# A minibinder against a DUF3299 domain-containing protein

A lone tryptophan, in the company of several methionines and a pair of adjacent cysteines, marks the binding site on this DUF3299 domain-containing protein from Opitutae. The binder is a helical miniprotein of 79 residues. All structures here are predictions, and every verdict on binding is computed from them, not measured.

Target: MKAPLSPSLRPLLLAGLLLAIATPGRTADEPAIAVGFERLASYEFTAPPDESKAKEADAQIPAAVRELDAKKVAVTGFMLPVKMEEGLVTEFLLVKDPMMCCYGVMPKVNEWVVVKMNGKGVAPLMDVPITFEGTLAVGQLYEGGYLTGLYLLKGDRRVETKG

Starting binder: NREREREREREFQQLKEMLLKALRKFVKNNPEIDEEDEEALEEALDELEEMDDDNFFSAFYKLLIKIYYLIERKKAARQ

Here is the predicted structure of the unmutated complex.
């Protein structure tokens, strides 16, 4: 049994050496703020009827949530793929509750974070909580005139899920 | 390697089936979705089911958003 599984273990190499190589360049930086849906989904949000009314809806986002804008955060949730490139997920949602997959329950727009990976995509991981670090943008996101989210994470990397 | 690629493909197909089943159930059982809307959404779900992997997840996400808006407009109209 080859425990290292070296060719398929690039993530495990990271896990095995994380403190030594990950620390020098990044720990001189700010630590990521741990952010959960208890904060991101702590309020009611009513989507405007269309994008022309979006400005009026901005007031619904509490100041405590808006202050996360442009901050380095770590968000934990369940992956719902949105875009794939060469077998890797490059865009996905981190959802609060995977019940959509199991019971057909529709999440609310403040119960997911849209993640767009800055670099190479990631292997899909379903049915387990995963955590992604990156820069968070707080604000209404529109595509084709429809509100698609309130949170965009420019994802830098997957990190260990605490808890 | 070919075995790993086939395993990934099977996992994606299982996920597609699970998501479609979940969304069809939601559409059928949601009281905010009337008969006309249900019929239109079932047609969209049929089209989605026929999509290849490259287009499926993006289309599924967009359909979720449209359903979300449909439901929110119905709630607003009742109030």
């Amino acid at each position: 049994m080859k425990a290292p599984l070296s060719p398929s273990l690039r993530p495990l190499l990271l896990a095995g050496l994380l403190l030594a190589i990950a620390t020098p360049g990044r720990t001189a930086d700010e630590p990521a703020i741990a952010v959960g849906f208890e904060r991101l989904a702590s309020y009611e949000f009513t989507a405007p009827p269309d994008e022309s009314k979006a400005k009026e809806a901005d007031a619904q986002i509490p100041a405590a949530v808006r202050e996360l804008d442009a901050k380095k955060v770590a968000v934990t949730g369940f992956m719902l793929p949105v875009k794939m490139e060469e077998g890797l997920v490059t865009e996905f949602l981190l959802v609060k509750d995977p019940m959509m997959c199991c019971y057909g329950v529709m999440p609310k727009v403040n119960e997911w974070v849209v993640v767009k990976m800055n670099g190479k995509g990631v292997a899909p991981l379903m049915d387990v909580p995963i955590t992604f670090e990156g820069t968070l943008a707080v604000g209404q996101l529109y595509e084709g005139g429809y509100l698609t989210g309130l949170y965009l994470l420019k994802g830098d990397r997957r990190v260990e899920t605490k808890g | 390697n070919r075995e790993r690629e086939r395993e990934r493909e099977r996992e994606f197909q299982q996920l597609k089936e699970m998501l479609l089943k979940a969304l069809r159930k939601f559409v059928k059982n949601n009281p905010e979705i009337d008969e006309e809307d249900e019929e239109a959404l079932e047609e969209a779900l049929d089209e989605l089911e026929e999509m290849d992997d490259d287009n499926f997840f993006s289309a599924f996400y967009k359909l979720l958003i449209k359903i979300y808006y449909l439901i929110e407009r119905k709630k607003a109209a009742r109030q």

At the outset, the binder's first helix lies along target residues that include Leu80, Pro81, Met84, Cys101 and Met126. Its third helix runs from target Val82 past the tryptophan, Trp112, to Tyr146 and Leu147. Mutations always refer to the binder, and each mutant is built on the running best and compared with it.

1. Arg4Glu leaves predicted binding unchanged. The arginine, near the start of the first helix, has no stable contact with the target. The mutant cannot be placed with confidence, so the charge reversal has no structural reading. The starting design remains the running best.

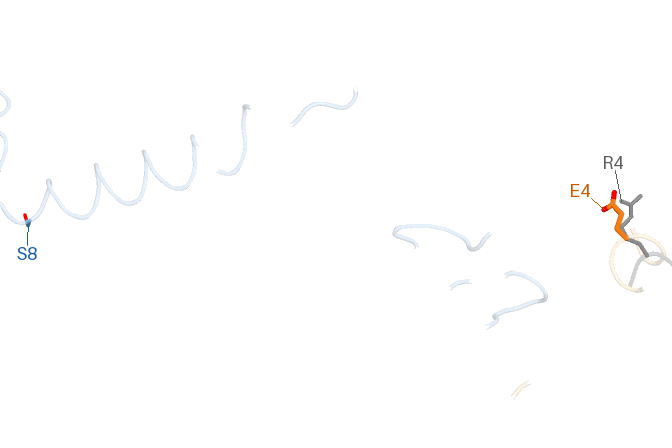
Arg4Glu near target Ser8, with the old side chain in gray, the new one in orange and the target in blue. Here and below, any dashes link polar atoms that lie close in one sampled model; the text goes by what most predictions agree on, which may be fewer bonds.

2. Ala22Tyr + Phe57Ser + Tyr69Trp underperforms in silico and is dropped. Before mutation, Ala22 in the first helix rests against target Cys101. In the third helix, Phe57 covers target Pro81 and Val82, while Tyr69 meets Ala47, Tyr146 and Leu147 and hydrogen-bonds to the Leu147 backbone. The mutant's placement is uncertain. Crowding at positions 22 and 69 or the loss of a nonpolar ring at 57 could each be responsible.

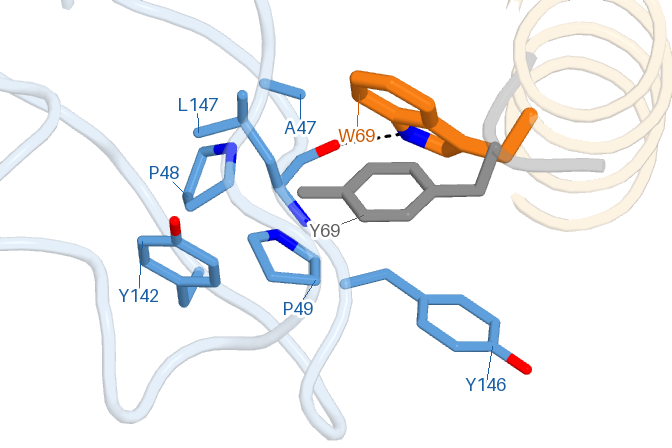
Tyr69Trp with target Ala47, Tyr142, Tyr146 and Leu147.

3. Tyr69Lys alone also ranks worse and is discarded. Again no reliable binding mode emerges. A flexible, charged chain is plausibly a poor substitute for a residue that both lies against the target and hydrogen-bonds to its Leu147 backbone.

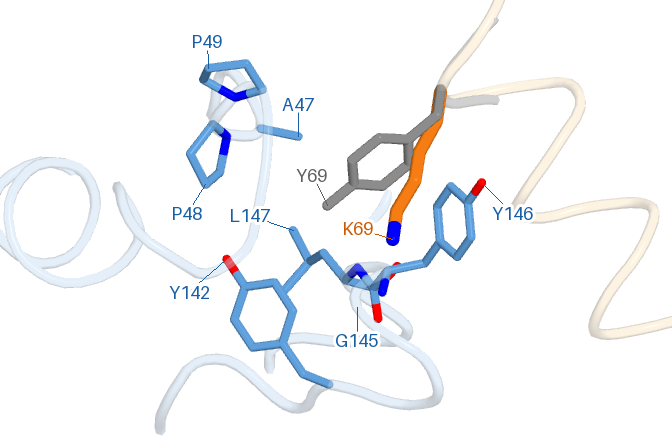
Tyr69Lys, laid onto the earlier design's pose, with target Ala47, Tyr146 and Leu147.

4. Met18Gln + Lys25Glu, both in the first helix, makes no appreciable difference to predicted affinity and is not kept. Glutamine gives up the methionine's contact with target Cys101, and neither residue at position 25 engages the target consistently. Binder Tyr61 also loses touch with target Thr148. The contact with Cys101 appears to be dispensable.

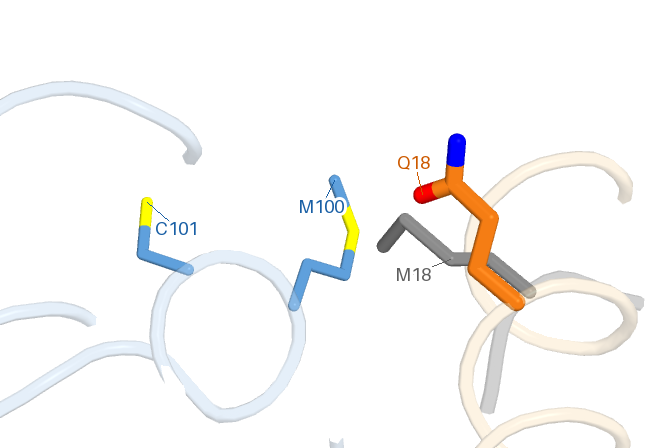
Met18Gln beside target Met100 and Cys101.

5. Tyr61Phe improves predicted binding and becomes the running best. In the middle of the third helix, the tyrosine sits against target Val82, Leu93 and Thr148 and hydrogen-bonds to the Thr148 backbone. Phenylalanine keeps the same neighbors without the bond, while binder Phe26 loses contact with target Val105. A hydroxyl must shed water to enter such a nonpolar patch, and its hydrogen bond may not repay that cost.

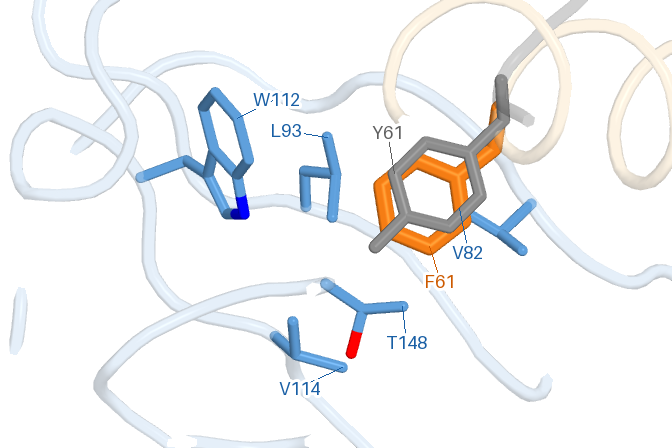
Tyr61Phe among target Val82, Leu93, Trp112 and Thr148.

6. Ala22Gly + Leu64Phe outperforms the running best in silico and replaces it. Ala22, by now resting on target Met100, becomes a glycine that only grazes Met100 and Gly104. In the third helix, Leu64 reaches only target Met106, whereas phenylalanine extends to Pro107 and Trp112 as well. Aromatic rings pair well with methionine, proline and tryptophan, making Phe64 the likelier source of the gain, although the two mutations are not tested separately.

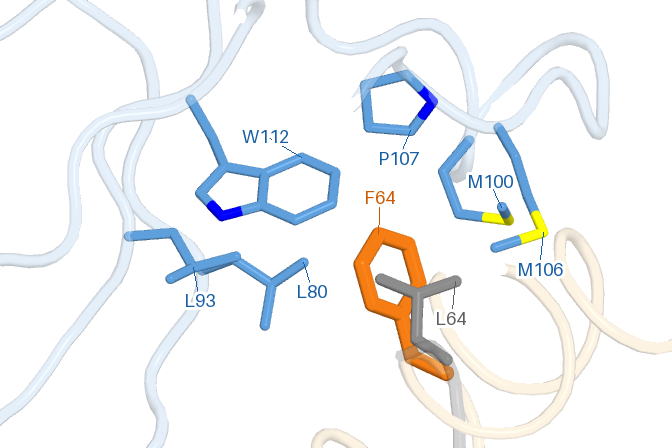
Leu64Phe with target Leu93, Met100, Met106, Pro107 and Trp112.

7. With Phe64Tyr, predicted affinity is lower, so the phenylalanine stays. Tyrosine retains target Met106, Pro107 and Trp112, adds Met100 and hydrogen-bonds to the Pro107 backbone. Binder Tyr68 also gains contact with Met106. These additions do not explain the decline. As at position 61, the cost of burying a hydroxyl among nonpolar groups may outweigh the bond it makes.

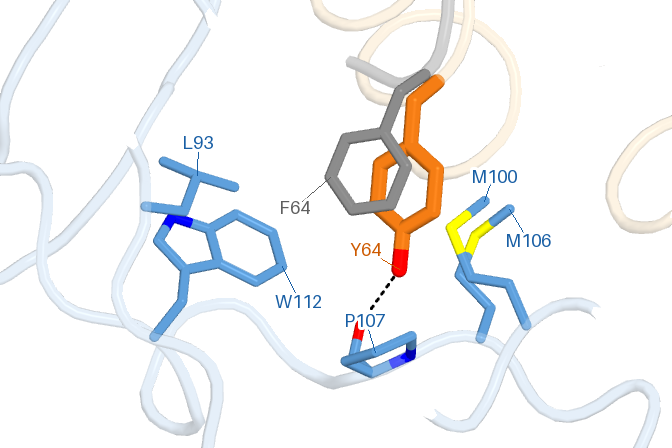
Phe64Tyr with target Met100, Met106, Pro107 and Trp112.

8. Tyr69Asn ranks far better and is carried forward. In the running best, the tyrosine touches only target Tyr146, having lost its earlier hydrogen bond. Asparagine contacts both Tyr146 and Leu147 and restores the bond to the Leu147 backbone. Nearby, binder Tyr68 meets target Met106, Arg73 hydrogen-bonds to the Gly145 backbone and Ala76 reaches Pro49, although Ile65 leaves Trp112. A short amide seems to suit this exposed stretch of backbone and may let the end of the helix settle closer. That would also fit the poorer showing of the longer lysine and of the tryptophan-containing mutant.

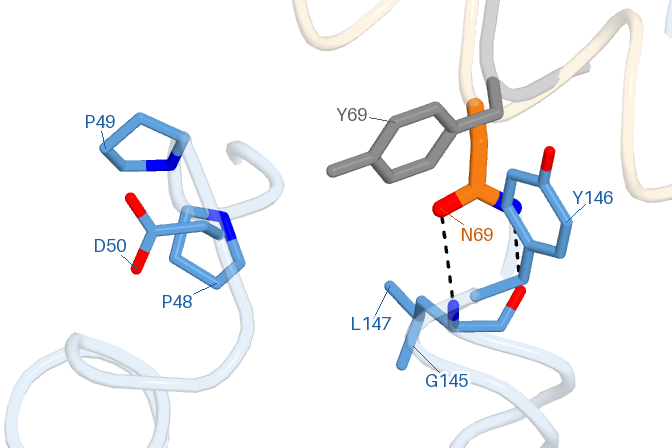
Tyr69Asn beside target Gly145, Tyr146 and Leu147.

9. Phe12Leu + Leu15Met + Asp54Glu + Ser58Lys raises predicted affinity, and all four mutations are retained. In the first helix, Leu12 keeps the phenylalanine's contacts with target Met84, Pro124 and Met126, and Met15 reaches Pro81 in addition to Met126. In the third, Glu54 lies against target Met84 and hydrogen-bonds to the Glu86 backbone, where the shorter aspartate had no lasting contact. Position 58 keeps its backbone-to-backbone hydrogen bond with Val82, which needs no particular side chain. Elsewhere, binder Leu23 gains target Met100 and Phe60 gains Leu80, while Phe26 loses a contact with Val105 that comes and goes between models. The longer reach at 15 and 54 may help, but the credit belongs to the group.

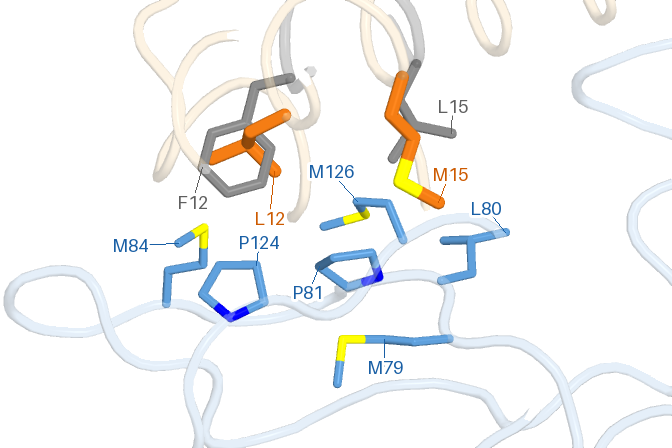
Phe12Leu and Leu15Met with target Pro81, Met84, Pro124 and Met126.

10. Phe61His + Tyr68Trp ranks level with the running best and is set aside. Histidine occupies the phenylalanine's place against target Val82 and Leu93. Further along the third helix, tryptophan keeps the tyrosine's contacts with Met106, Val109 and Trp112, adds Ala47 and Leu147, and hydrogen-bonds to the Pro107 backbone. A gain from the larger ring might be offset by a more polar ring at 61, or both mutations might be neutral.

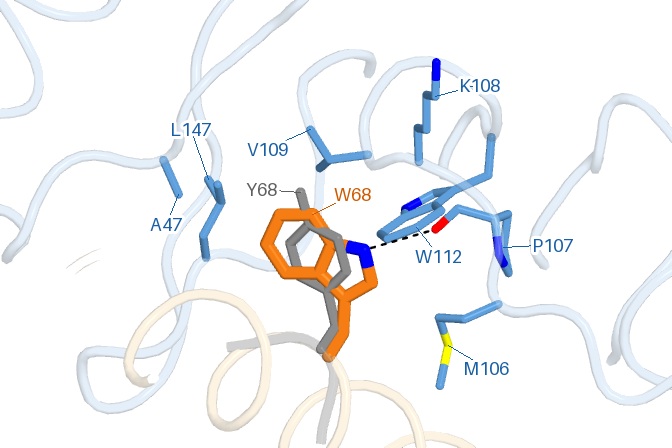
Tyr68Trp with target Ala47, Met106, Pro107, Val109, Trp112 and Leu147.

11. Predicted binding is reduced by Leu12Gln + Phe60Met, and neither is adopted. Glutamine holds on to target Met84 but lets go of Pro124 and Met126, and methionine fails to maintain the phenylalanine's contact with Leu80. Binder Met18, Leu23 and Glu54 also stop resting against target Cys101, Met100 and Met84, respectively. Both helices give up nonpolar contact, a reasonable explanation that singles out neither mutation.

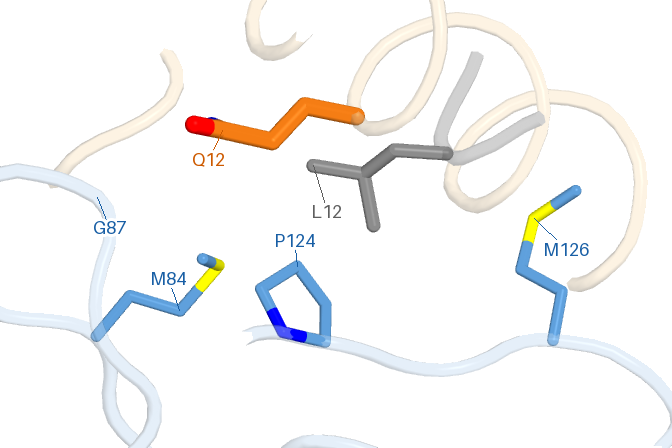
Leu12Gln with target Met84, Pro124 and Met126.

12. Glu11Thr + Met18Ser + Leu19Ala, all in the first helix, ranks better and becomes the running best. Glu11 only brushes target Met126, whereas threonine sits against Pro124. Ser18 gives up Cys101 and just skims Met126, and Ala19 keeps only a trace of the leucine's contact with Leu80. Meanwhile binder Arg8 reaches target Pro124, Met15 adds Met79 and Lys25 hydrogen-bonds to the Cys102 backbone, though Glu54 loses its bond to Glu86. Smaller side chains may allow the helix to reseat so that neighboring residues fit more closely.

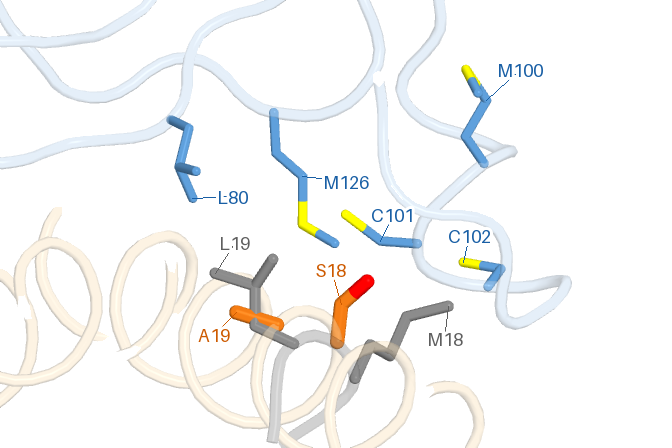
Met18Ser and Leu19Ala with target Leu80, Cys101, Cys102 and Met126.

13. Ala76Leu neither raises nor lowers predicted affinity to any real extent and is left behind. Near the end of the third helix, the alanine no longer has a regular partner. Leucine reaches target Pro49, while binder Lys25 loses contact with Tyr103. Extra nonpolar contact at this rim seems to be worth little.

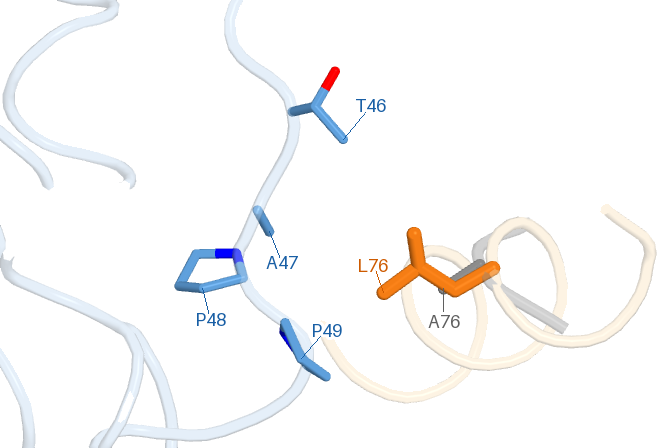
Ala76Leu near target Ala47, Pro48 and Pro49.

14. Ser18Trp + Phe60Tyr + Phe64Ile + Tyr68Trp underperforms in silico, and the running best stands. Trp18 spans target Cys101 and Met126, and Tyr60 stays on Leu80. Ile64 keeps Met106 but loses Pro107 and Trp112, while Trp68 gains Ala47 and Leu147 and also leaves Trp112. Binder Ile65 picks up Trp112, but Lys25 and Glu72 part from target Gly104 and Ala47, respectively. Withdrawing aromatic contact from the target's tryptophan is a plausible cause, though bulk at 18 or the hydroxyl at 60 could contribute.

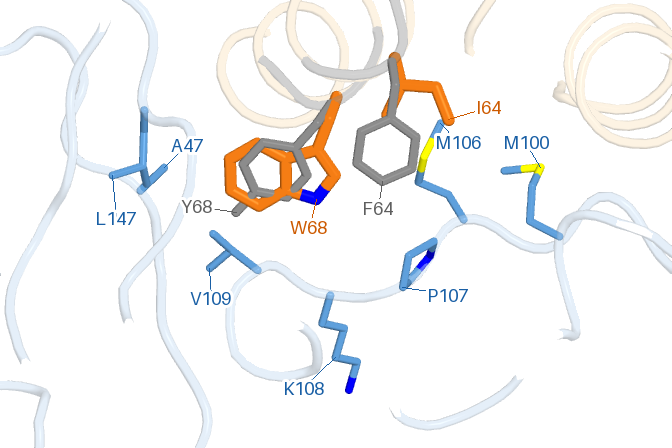
Tyr68Trp and Phe64Ile with target Ala47, Met106, Pro107, Val109 and Leu147.

15. For Asn1Ser, predicted binding is unchanged, and the mutation is not taken up. Neither side chain engages the target from the loop at the binder's amino terminus, which fits the absence of an effect.

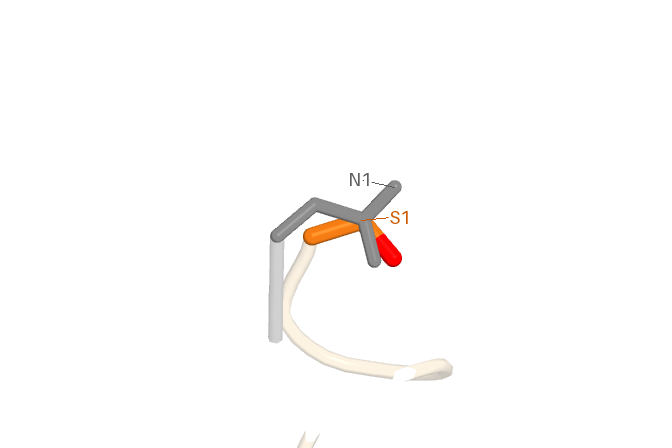
Asn1Ser, with no target residue close enough to be drawn.

The best design overall is mutant 12, which accumulates the mutations of mutants 5, 6, 8 and 9 along with its own. It ranks far better than the starting design, and its interface is predicted with confidence.

Final binder: NRERERERERTLQQMKESALKGLRKFVKNNPEIDEEDEEALEEALDELEEMDDENFFKAFFKLFIKIYNLIERKKAARQ

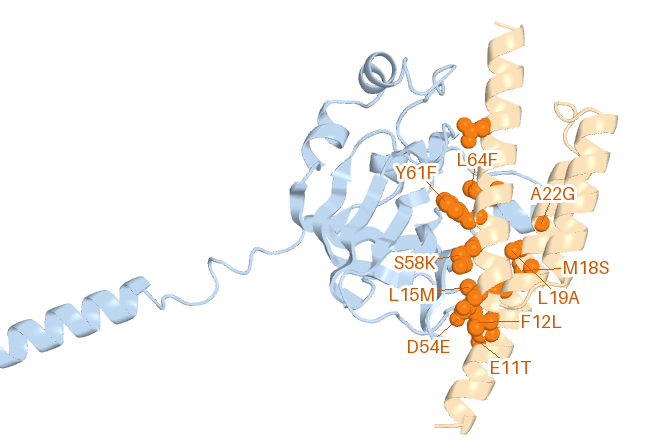
The final complex, with the target in pale blue, the binder in pale orange and side chains that differ from the start as orange spheres.

The predictions favor a largely nonpolar third helix with an aromatic core. Binder Phe57, Phe60 and Phe61 cover target Leu80, Pro81, Val82, Met84 and Leu93, while Phe64 and Tyr68 share Met106 and Trp112. Hydrogen bonds to the target's backbone flank this core, from the main chain of binder residue 58 to Val82 and from Asn69 to Leu147. That small amide at 69 brings the one large predicted gain.

In the first helix, the models favor nonpolar Leu12 and Met15 against the target surface formed by Met79, Pro81, Met84, Pro124 and Met126, with Lys25 and Phe26 along the stretch from Cys102 to Met106. Threonine at 11 and small residues at 18, 19 and 22 belong to improved designs, though only in combination with other mutations.

The predictions argue against tyrosine in place of phenylalanine at 61 or 64, despite its hydrogen bonds, and against a long or bulky side chain at 69. With less certainty, they disfavor a polar residue at 12 and the loss of the ring at 57, 60 or 64. The mutations tried at the binder's ends bring no predicted benefit.